# Mutating an antibody Fv against a bacterial KTSC domain-containing protein

Target, a bacterial KTSC domain-containing protein: MPHVESSMMTAVCYDAALRELEITFATGRVYVYGDVPAEIYAALLAAPSKGEYFNAAIRDAFPTRRTR

Starting Fv, with its heavy chain (HC) and light chain (LC) each numbered sequentially: VH: QVQLVQSGAEVKKPGSSVKVSCKASGYTLTNLRISWVRQAPGQGLEWIGGIVPSSGRTNYNAKFQGRVTITVDKSTTTAYMELSSLRSEDTAVYFCARSTRINNVVAMAVWGQGTTVTVSS VL: DIQMTQSPSSLSASVGDRVTITCKASQSIYFLLAWYQQKPGKAPKFLIYAADNLDSGVPDRFSGSGSGTDFTLTISSLQPEDFATYFCQQNYELPFTFGQGTKLEIK

Folding the sequences together gives this model.
Amino acid sequence: MPHVESSMMTAVCYDAALRELEITFATGRVYVYGDVPAEIYAALLAAPSKGEYFNAAIRDAFPTRRTR
Amino acid sequence: QVQLVQSGAEVKKPGSSVKVSCKASGYTLTNLRISWVRQAPGQGLEWIGGIVPSSGRTNYNAKFQGRVTITVDKSTTTAYMELSSLRSEDTAVYFCARSTRINNVVAMAVWGQGTTVTVSS
Amino acid sequence: DIQMTQSPSSLSASVGDRVTITCKASQSIYFLLAWYQQKPGKAPKFLIYAADNLDSGVPDRFSGSGSGTDFTLTISSLQPEDFATYFCQQNYELPFTFGQGTKLEIK
Repeated sequence: MPHVESSMMTAVCYDAALRELEITFATGRVYVYGDVPAEIYAALLAAPSKGEYFNAAIRDAFPTRRTR
Repeated sequence: QVQLVQSGAEVKKPGSSVKVSCKASGYTLTNLRISWVRQAPGQGLEWIGGIVPSSGRTNYNAKFQGRVTITVDKSTTTAYMELSSLRSEDTAVYFCARSTRINNVVAMAVWGQGTTVTVSS
Repeated sequence: DIQMTQSPSSLSASVGDRVTITCKASQSIYFLLAWYQQKPGKAPKFLIYAADNLDSGVPDRFSGSGSGTDFTLTISSLQPEDFATYFCQQNYELPFTFGQGTKLEIK
């Protein structure tokens, strides 16, 4: 598994049991996206531009909360 | 440095209930799930369910729905699993496991020592 | 539920042998697979996460590979302490499910 490389985000973590995707952005803000299918997480990790994938497929598509 | 210490072995009759405890030591509560997994003699592993301590949210394997209750006492950092209407096929070692963050995944990386539950008449 | 099927169910091998254990999922789980080692009377020990990443402290003779439905665990040169039962586990959706296990015995 390659580590996450992106100018927009510094870390991602997925909890399959909760279907929650946690993203740490370059600003230091941390958001949790709910009801995220595992295939979305897999596609994010495989994406050539994680920022572009996030904007196309994740942003505004899932229940969202900020945790930091 | 997180350790999970489970309660001792139990011998139970069919039809009764068992409540197994799993005390977390080391760092305090996180929002990461504590799961219960069992293993019958000579058999594989079976996920029973789990609880997220911070929210109290539970998920159960449908096989056990209606017979299992998982709880947490935040003040003692102890999770509990209660299984009711016991049958001989519930004889197993019951493990608790805590999920941890490992890079970009959450996985069951820390396990208790196991609690043997024997159901016999 | 996602069924996980391991092959072989048991295996005898000698110290120094290369051992390969396979795990097949009933549907794609992408790379969301873990491997555990279990010795008699002990709790499972976490070995590999996300199909091919070793947990801290796991000897590098262990390796994992695969994605989708077909996965392998390889021990490149079997040591006496590797005598154990190995389980795969899909970490893709609830309920989490395990393979039936592969018991590795030393000749």

All structures and binding outcomes here are computational predictions, and none has been measured.

## The CDR2 loops and the contacts of CDR-H3, CDR-L1 and CDR-L3

Design 1 takes the starting Fv as its parent sequence and introduces LC p.Ala50Trp. The original alanine, in CDR-L2, has no steady contact with the target. How would you characterise the effect on binding?

Result: Unfavourable, as predicted binding suffers. The variant cannot be placed reliably on the target, so its contacts are unknown. One possibility is that a site holding only a methyl group has no room for an indole ring.

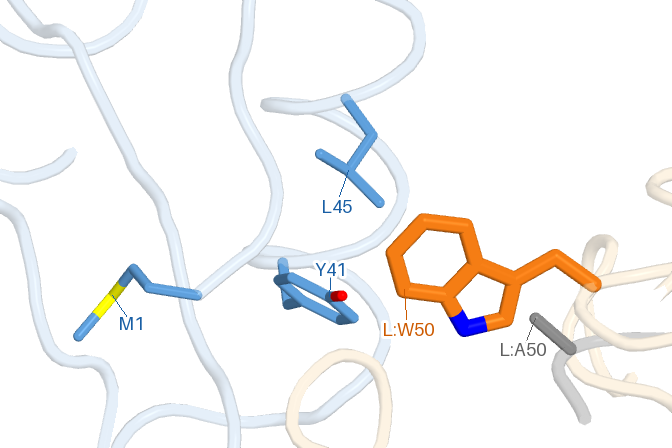
LC p.Ala50Trp is shown with the old side chain in gray, the new one in orange, and target Met1, Tyr41 and Leu45 in blue. The close-ups each come from a single predicted structure, whose polar contacts are dashed; a bond that most other predictions lack is treated as absent in the text.

Design 2 combines HC p.Arg101Tyr with LC p.Tyr30Arg. HC Arg101, in CDR-H3, rests against target Cys13 and forms a salt bridge with target Glu22. LC Tyr30, in CDR-L1, lies against Glu39 and Ala42 of a target helix. Do these mutations disrupt association with the target?

Result: Yes, association is predicted to be disrupted. No dependable model of the complex emerges. Tyrosine cannot form the salt bridge, and arginine offers the helix no aromatic ring, so either mutation could be responsible.

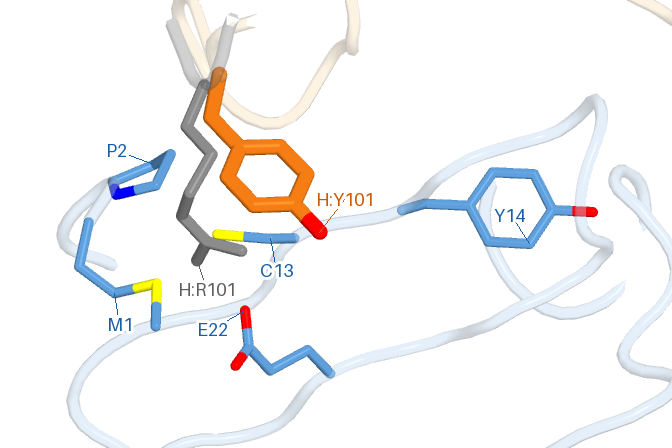
HC p.Arg101Tyr is shown with target Met1, Pro2, Cys13, Tyr14 and Glu22.

Design 3 carries HC p.Arg57Trp in CDR-H2, where the arginine only grazes Leu18 in a target loop. What is the verdict?

Result: Detrimental to predicted binding. The bound arrangement is uncertain, so contacts cannot explain the loss. A rigid, bulky ring may suit this edge of the interface less well than a flexible, charged side chain.

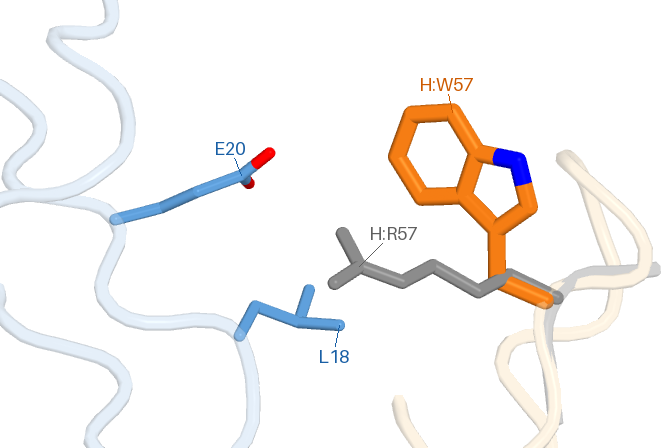
HC p.Arg57Trp is overlaid on the parent's pose, beside target Leu18 and Glu20.

Design 4 pairs LC p.Tyr30Arg with LC p.Phe96Trp. LC Tyr30 contacts target Glu39 and Ala42, while LC Phe96, in CDR-L3, sits against Ala16 and Ala17 of the target loop. Does this variant lose or gain affinity relative to the parent sequence?

Result: It is predicted to lose affinity, and its position on the target is unresolved. Although arginine might seem a natural partner for target Glu39, no benefit shows in this combination. Either the missing tyrosine ring or crowding by tryptophan could account for the loss.

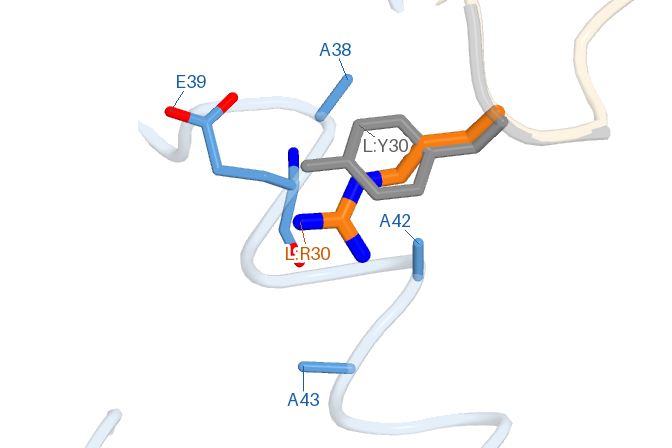
LC p.Tyr30Arg is overlaid on the parent's pose, with target Ala38, Glu39, Ala42 and Ala43.

## The CDR3 loops along the target's strand, loop and helix

Design 5 introduces HC p.Asn103Gly and LC p.Tyr92Ile. HC Asn103, in CDR-H3, brushes Val12 and Cys13 of a target strand. LC Tyr92, in CDR-L3, leans on target Ala38 and hydrogen-bonds to target Glu39. Could these mutations give the binder a tighter hold?

Result: Yes, a far tighter hold is predicted, and this design becomes the parent sequence. HC Gly103 still only skims the strand, and LC Ile92 keeps the contact with target Ala38 without the hydrogen bond. LC Tyr30 now also reaches target Ala38, while HC Arg33 and HC Val52 ease away from target Ala17 and Leu18, respectively. Glycine may let CDR-H3 bend more comfortably, and isoleucine may fit the helix more compactly, but neither mutation can be credited alone.

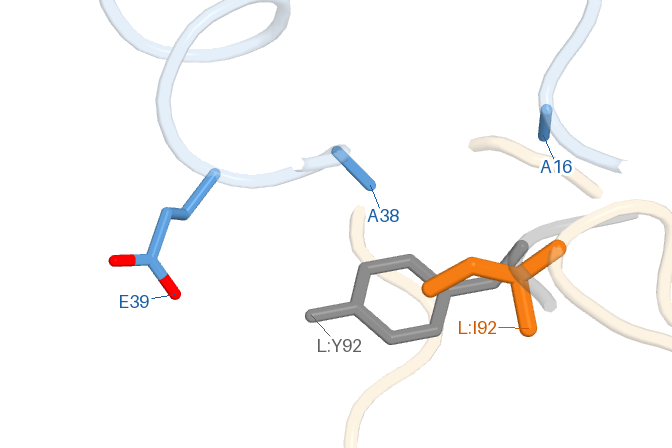
LC p.Tyr92Ile is shown with target Ala16, Ala38 and Glu39.

Design 6 applies LC p.Ile92Val to the isoleucine that now rests on target Ala38. In your view, is this a gain or a loss for binding?

Result: Seemingly a loss, according to the prediction. LC Val92 makes only glancing contact with target Ala16 and Ala38, although HC Asn104 gains packing against target Tyr41. Valine is branched like isoleucine but one carbon smaller, which suggests that reach toward the helix matters here.

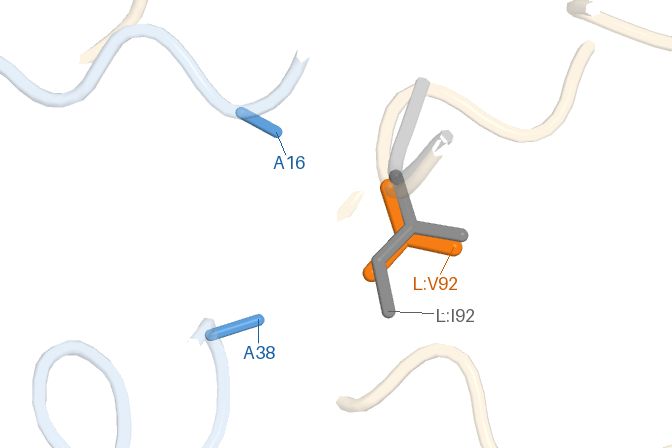
LC p.Ile92Val is shown with target Ala16 and Ala38.

Design 7 combines HC p.Asn104Ile, LC p.Ile92Thr and LC p.Leu94Asn. The backbone of HC Asn104, in CDR-H3, hydrogen-bonds to the backbone of target Tyr14 and also to target Tyr41. In CDR-L3, LC Ile92 contacts target Ala38 and LC Leu94 contacts target Ala17. How would you characterise the effect?

Result: Strongly unfavourable, as predicted binding suffers greatly. The binder shifts, with HC Ile104 against target Tyr41, LC Thr92 against target Ala38, and LC Asn94 lacking a steady partner. The hydrogen bonds at HC 104 disappear, HC Val106 loses its backbone bond to target Tyr14, and HC Arg101 leaves target Cys13 and Glu22. HC Arg33 now forms a salt bridge with target Asp15, while HC Arg57 meets target Leu18 and pairs with target Glu20. These new contacts apparently cannot replace the pairing along the strand, though no single mutation can be blamed.

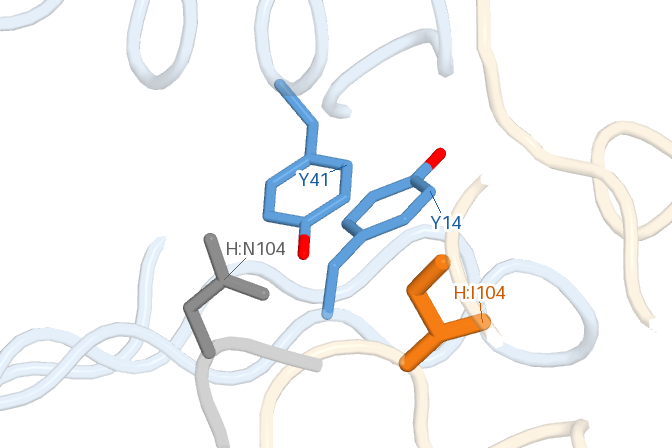
HC p.Asn104Ile is shown with target Tyr14 and Tyr41, with the parent overlaid on the variant's pose.

Design 8 carries only LC p.Leu94Tyr, replacing the leucine that lies against target Ala17. Does it disrupt association with the target?

Result: Yes, severe disruption is predicted, with no trustworthy bound structure. The longer, rigid tyrosine, with its polar tip, may fit poorly where leucine meets the small methyl group of target Ala17.

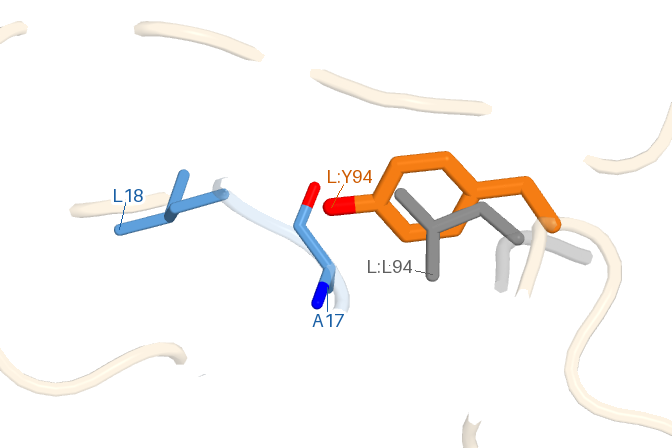
LC p.Leu94Tyr is overlaid on the parent's pose, beside target Ala17 and Leu18.

Design 9 pairs HC p.Asn104Ser with LC p.Tyr30Phe. HC Asn104 makes backbone hydrogen bonds to target Tyr14 and Tyr41, and LC Tyr30 covers target Ala38, Glu39 and Ala42. What is the verdict?

Result: Detrimental to computed binding. HC Ser104 keeps the backbone bonds and adds a hydrogen bond to target Tyr41, which HC Val105 now contacts too. LC Phe30 stays on target Glu39 and Ala42 but loses Ala38. With so much preserved, the contacts do not clearly explain the decline.

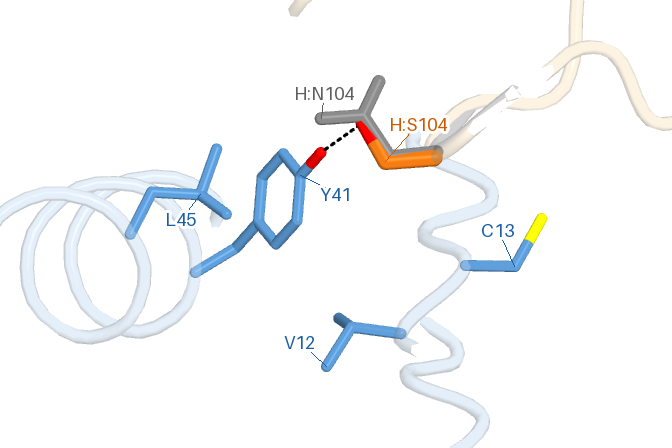
HC p.Asn104Ser is shown with target Val12, Cys13, Tyr41 and Leu45.

Design 10 introduces HC p.Arg101Lys, HC p.Gly103Asn and LC p.Ile92Asn. HC Arg101 engages target Cys13 and Glu22, HC Gly103 skims target Val12 and Cys13, and LC Ile92 sits on target Ala38. Does the variant lose or gain affinity?

Result: It is predicted to lose a great deal of affinity, and its contacts cannot be assigned reliably. Lysine keeps the positive charge but lacks arginine's broad guanidinium group. The asparagines may also restrict CDR-H3 and put a polar amide against a nonpolar patch, but these effects cannot be separated.

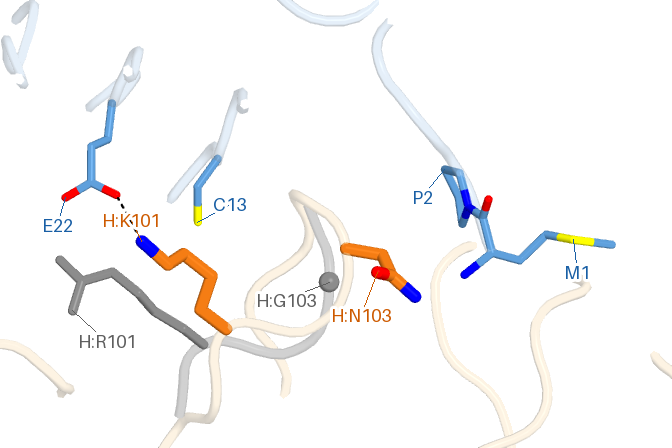
HC p.Arg101Lys and HC p.Gly103Asn are shown with target Met1, Pro2, Cys13 and Glu22.

Design 11 couples HC p.Arg101Lys with HC p.Val106Asp, both in CDR-H3. HC Arg101 touches target Cys13 and pairs with target Glu22. HC Val106 shares a backbone hydrogen bond with target Tyr14 and rests against target Asp15. Could this give a tighter hold?

Result: No, a much looser hold is expected, and the complex cannot be modelled with confidence. Aspartate beside target Asp15 would plausibly cause charge repulsion, though the lysine may contribute as well.

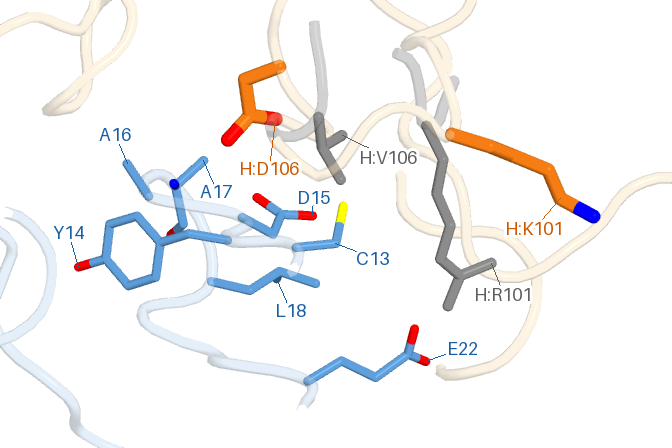
HC p.Arg101Lys and HC p.Val106Asp are overlaid on the parent's pose, with target Cys13 through Leu18 and Glu22.

Design 12 carries LC p.Asn91Trp in CDR-L3, where the asparagine just reaches target Ala16. Is this a gain or a loss for binding?

Result: Seemingly a large loss in predicted binding. No reliable placement is found. Light contact with the target need not mean spare room, and tryptophan may crowd the binder's own loops.

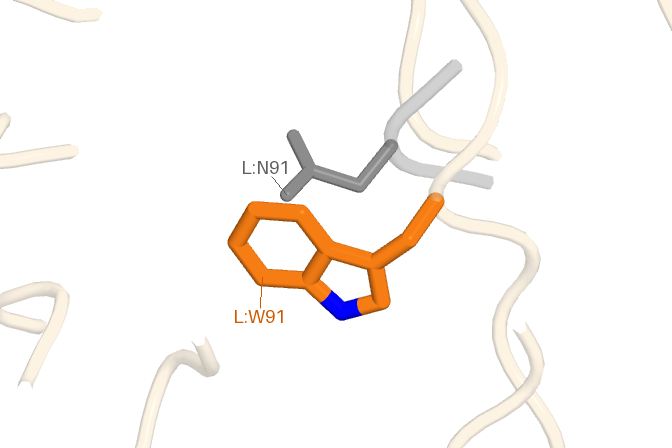
LC p.Asn91Trp is shown with no target residue close enough to be drawn.

## The target's Ala17 loop and the surrounding contacts

Design 13 introduces HC p.Arg33Tyr in CDR-H1. In the parent sequence, still design 5, this arginine only brushes target Ala17 and Leu18. How would you characterise the effect?

Result: Favourable, as predicted binding improves, and this design becomes the parent sequence. HC Tyr33 settles against target Ala17 and Leu18, while LC Tyr30 gives up its contact with target Ala38. An aromatic face probably suits these nonpolar loop residues better than a charged group does.

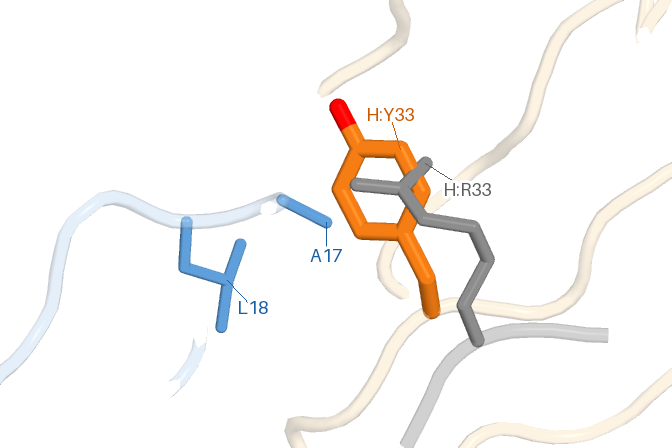
HC p.Arg33Tyr is shown with target Ala17 and Leu18.

Design 14 combines HC p.Arg101Lys, HC p.Val106Ile and LC p.Phe96Asn. HC Arg101 contacts target Cys13 and Glu22, HC Val106 lies along target Tyr14 and Asp15, and LC Phe96 covers target Ala17. Do these mutations disrupt association?

Result: Yes, predicted association is badly disrupted, and the bound geometry is uncertain. Replacing phenylalanine with a small amide could uncover target Ala17, but the two conservative CDR-H3 mutations cannot be assumed harmless.

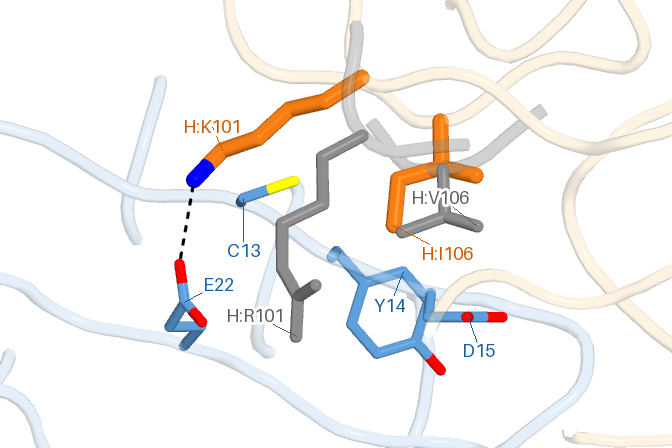
HC p.Val106Ile and HC p.Arg101Lys are shown with target Cys13, Tyr14, Asp15 and Glu22.

Design 15 carries HC p.Gly103Met, LC p.Tyr30Arg and LC p.Ile92Leu. HC Gly103 grazes target Val12 and Cys13. On the target helix, LC Tyr30 meets Glu39 and Ala42, and LC Ile92 meets Ala38. What is the verdict?

Result: Highly detrimental to predicted binding, with no dependable structure to inspect. Every design containing LC Arg30 fares worse than its parent, which casts suspicion on it without isolating it. Lost flexibility at HC 103 or altered branching at LC 92 could also matter.

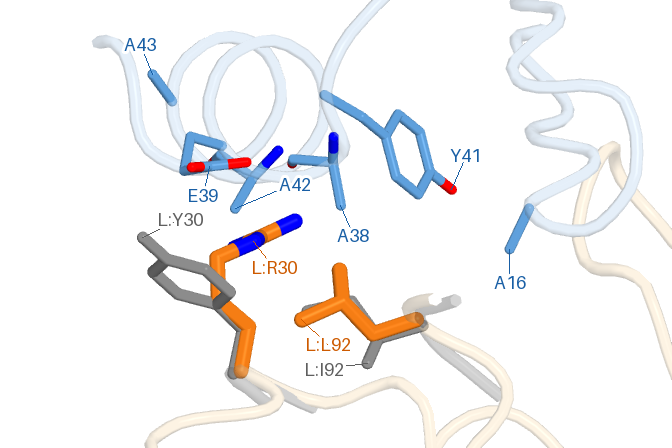
LC p.Tyr30Arg and LC p.Ile92Leu are overlaid on the parent's pose, with target Ala16, Ala38, Glu39, Tyr41, Ala42 and Ala43.

Design 16 introduces HC p.Arg57Lys, HC p.Ser99His and HC p.Thr100Glu. HC Arg57 lightly touches target Ala17 and Leu18, while HC Ser99 and Thr100, in CDR-H3, have no lasting target contact. Does the variant lose or gain affinity?

Result: It gains predicted affinity, and all three mutations are kept. HC Lys57 grazes target Leu18, HC His99 just reaches target Ala17, and HC Glu100 has no steady target partner. LC Leu32 gains packing against target Tyr41. These modest changes do not clearly explain the improvement, which may come indirectly from the shape of the loops.

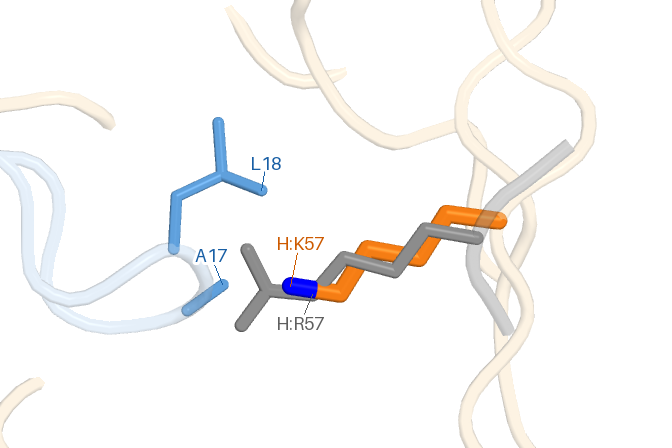
HC p.Arg57Lys is shown with target Ala17 and Leu18.

## The whole interface

Design 16 is the best overall, with a confidently modelled interface and far better predicted binding than the starting Fv. It carries HC p.Arg33Tyr, p.Arg57Lys, p.Ser99His, p.Thr100Glu and p.Asn103Gly, together with LC p.Tyr92Ile.

Its sequence: VH: QVQLVQSGAEVKKPGSSVKVSCKASGYTLTNLYISWVRQAPGQGLEWIGGIVPSSGKTNYNAKFQGRVTITVDKSTTTAYMELSSLRSEDTAVYFCARHERIGNVVAMAVWGQGTTVTVSS VL: DIQMTQSPSSLSASVGDRVTITCKASQSIYFLLAWYQQKPGKAPKFLIYAADNLDSGVPDRFSGSGSGTDFTLTISSLQPEDFATYFCQQNIELPFTFGQGTKLEIK

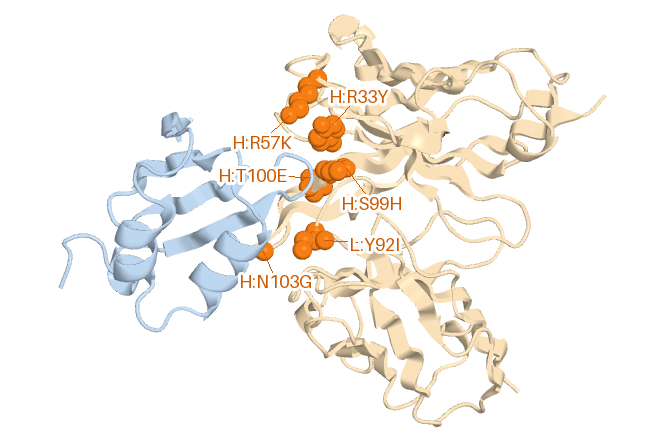
The final complex is shown with the target in pale blue, the binder in pale orange, and side chains that differ from the start as orange spheres.

Along the target's strands, the predictions favour a CDR-H3 in which HC Asn104 and Val106 pair with the backbone of target Tyr14, with HC Asn104 also bonding to target Tyr41. They favour keeping HC Arg101 against target Cys13 and Glu22. Every replacement at these three binder positions fares worse, though always alongside other mutations. HC Gly103, Lys57, His99 and Glu100 are supported only as parts of combinations.

On the target helix, the predictions favour aromatic and aliphatic cover: LC Tyr30 on Glu39 and Ala42, LC Phe31 on Tyr41, Ala42 and Leu45, LC Leu32 on Tyr41 and the strand's Tyr14, and isoleucine over valine at LC 92 on Ala38. At the target loop, they favour HC Tyr33 across Ala17 and Leu18, with LC Leu94 and Phe96 also against Ala17.

The clearest things to avoid are tryptophan at LC 50, LC 91 or HC 57, and tyrosine at LC 94. Less directly, the predictions also argue against arginine at LC 30, a negative charge beside target Asp15, and small polar residues in place of the nonpolar contacts of CDR-L3.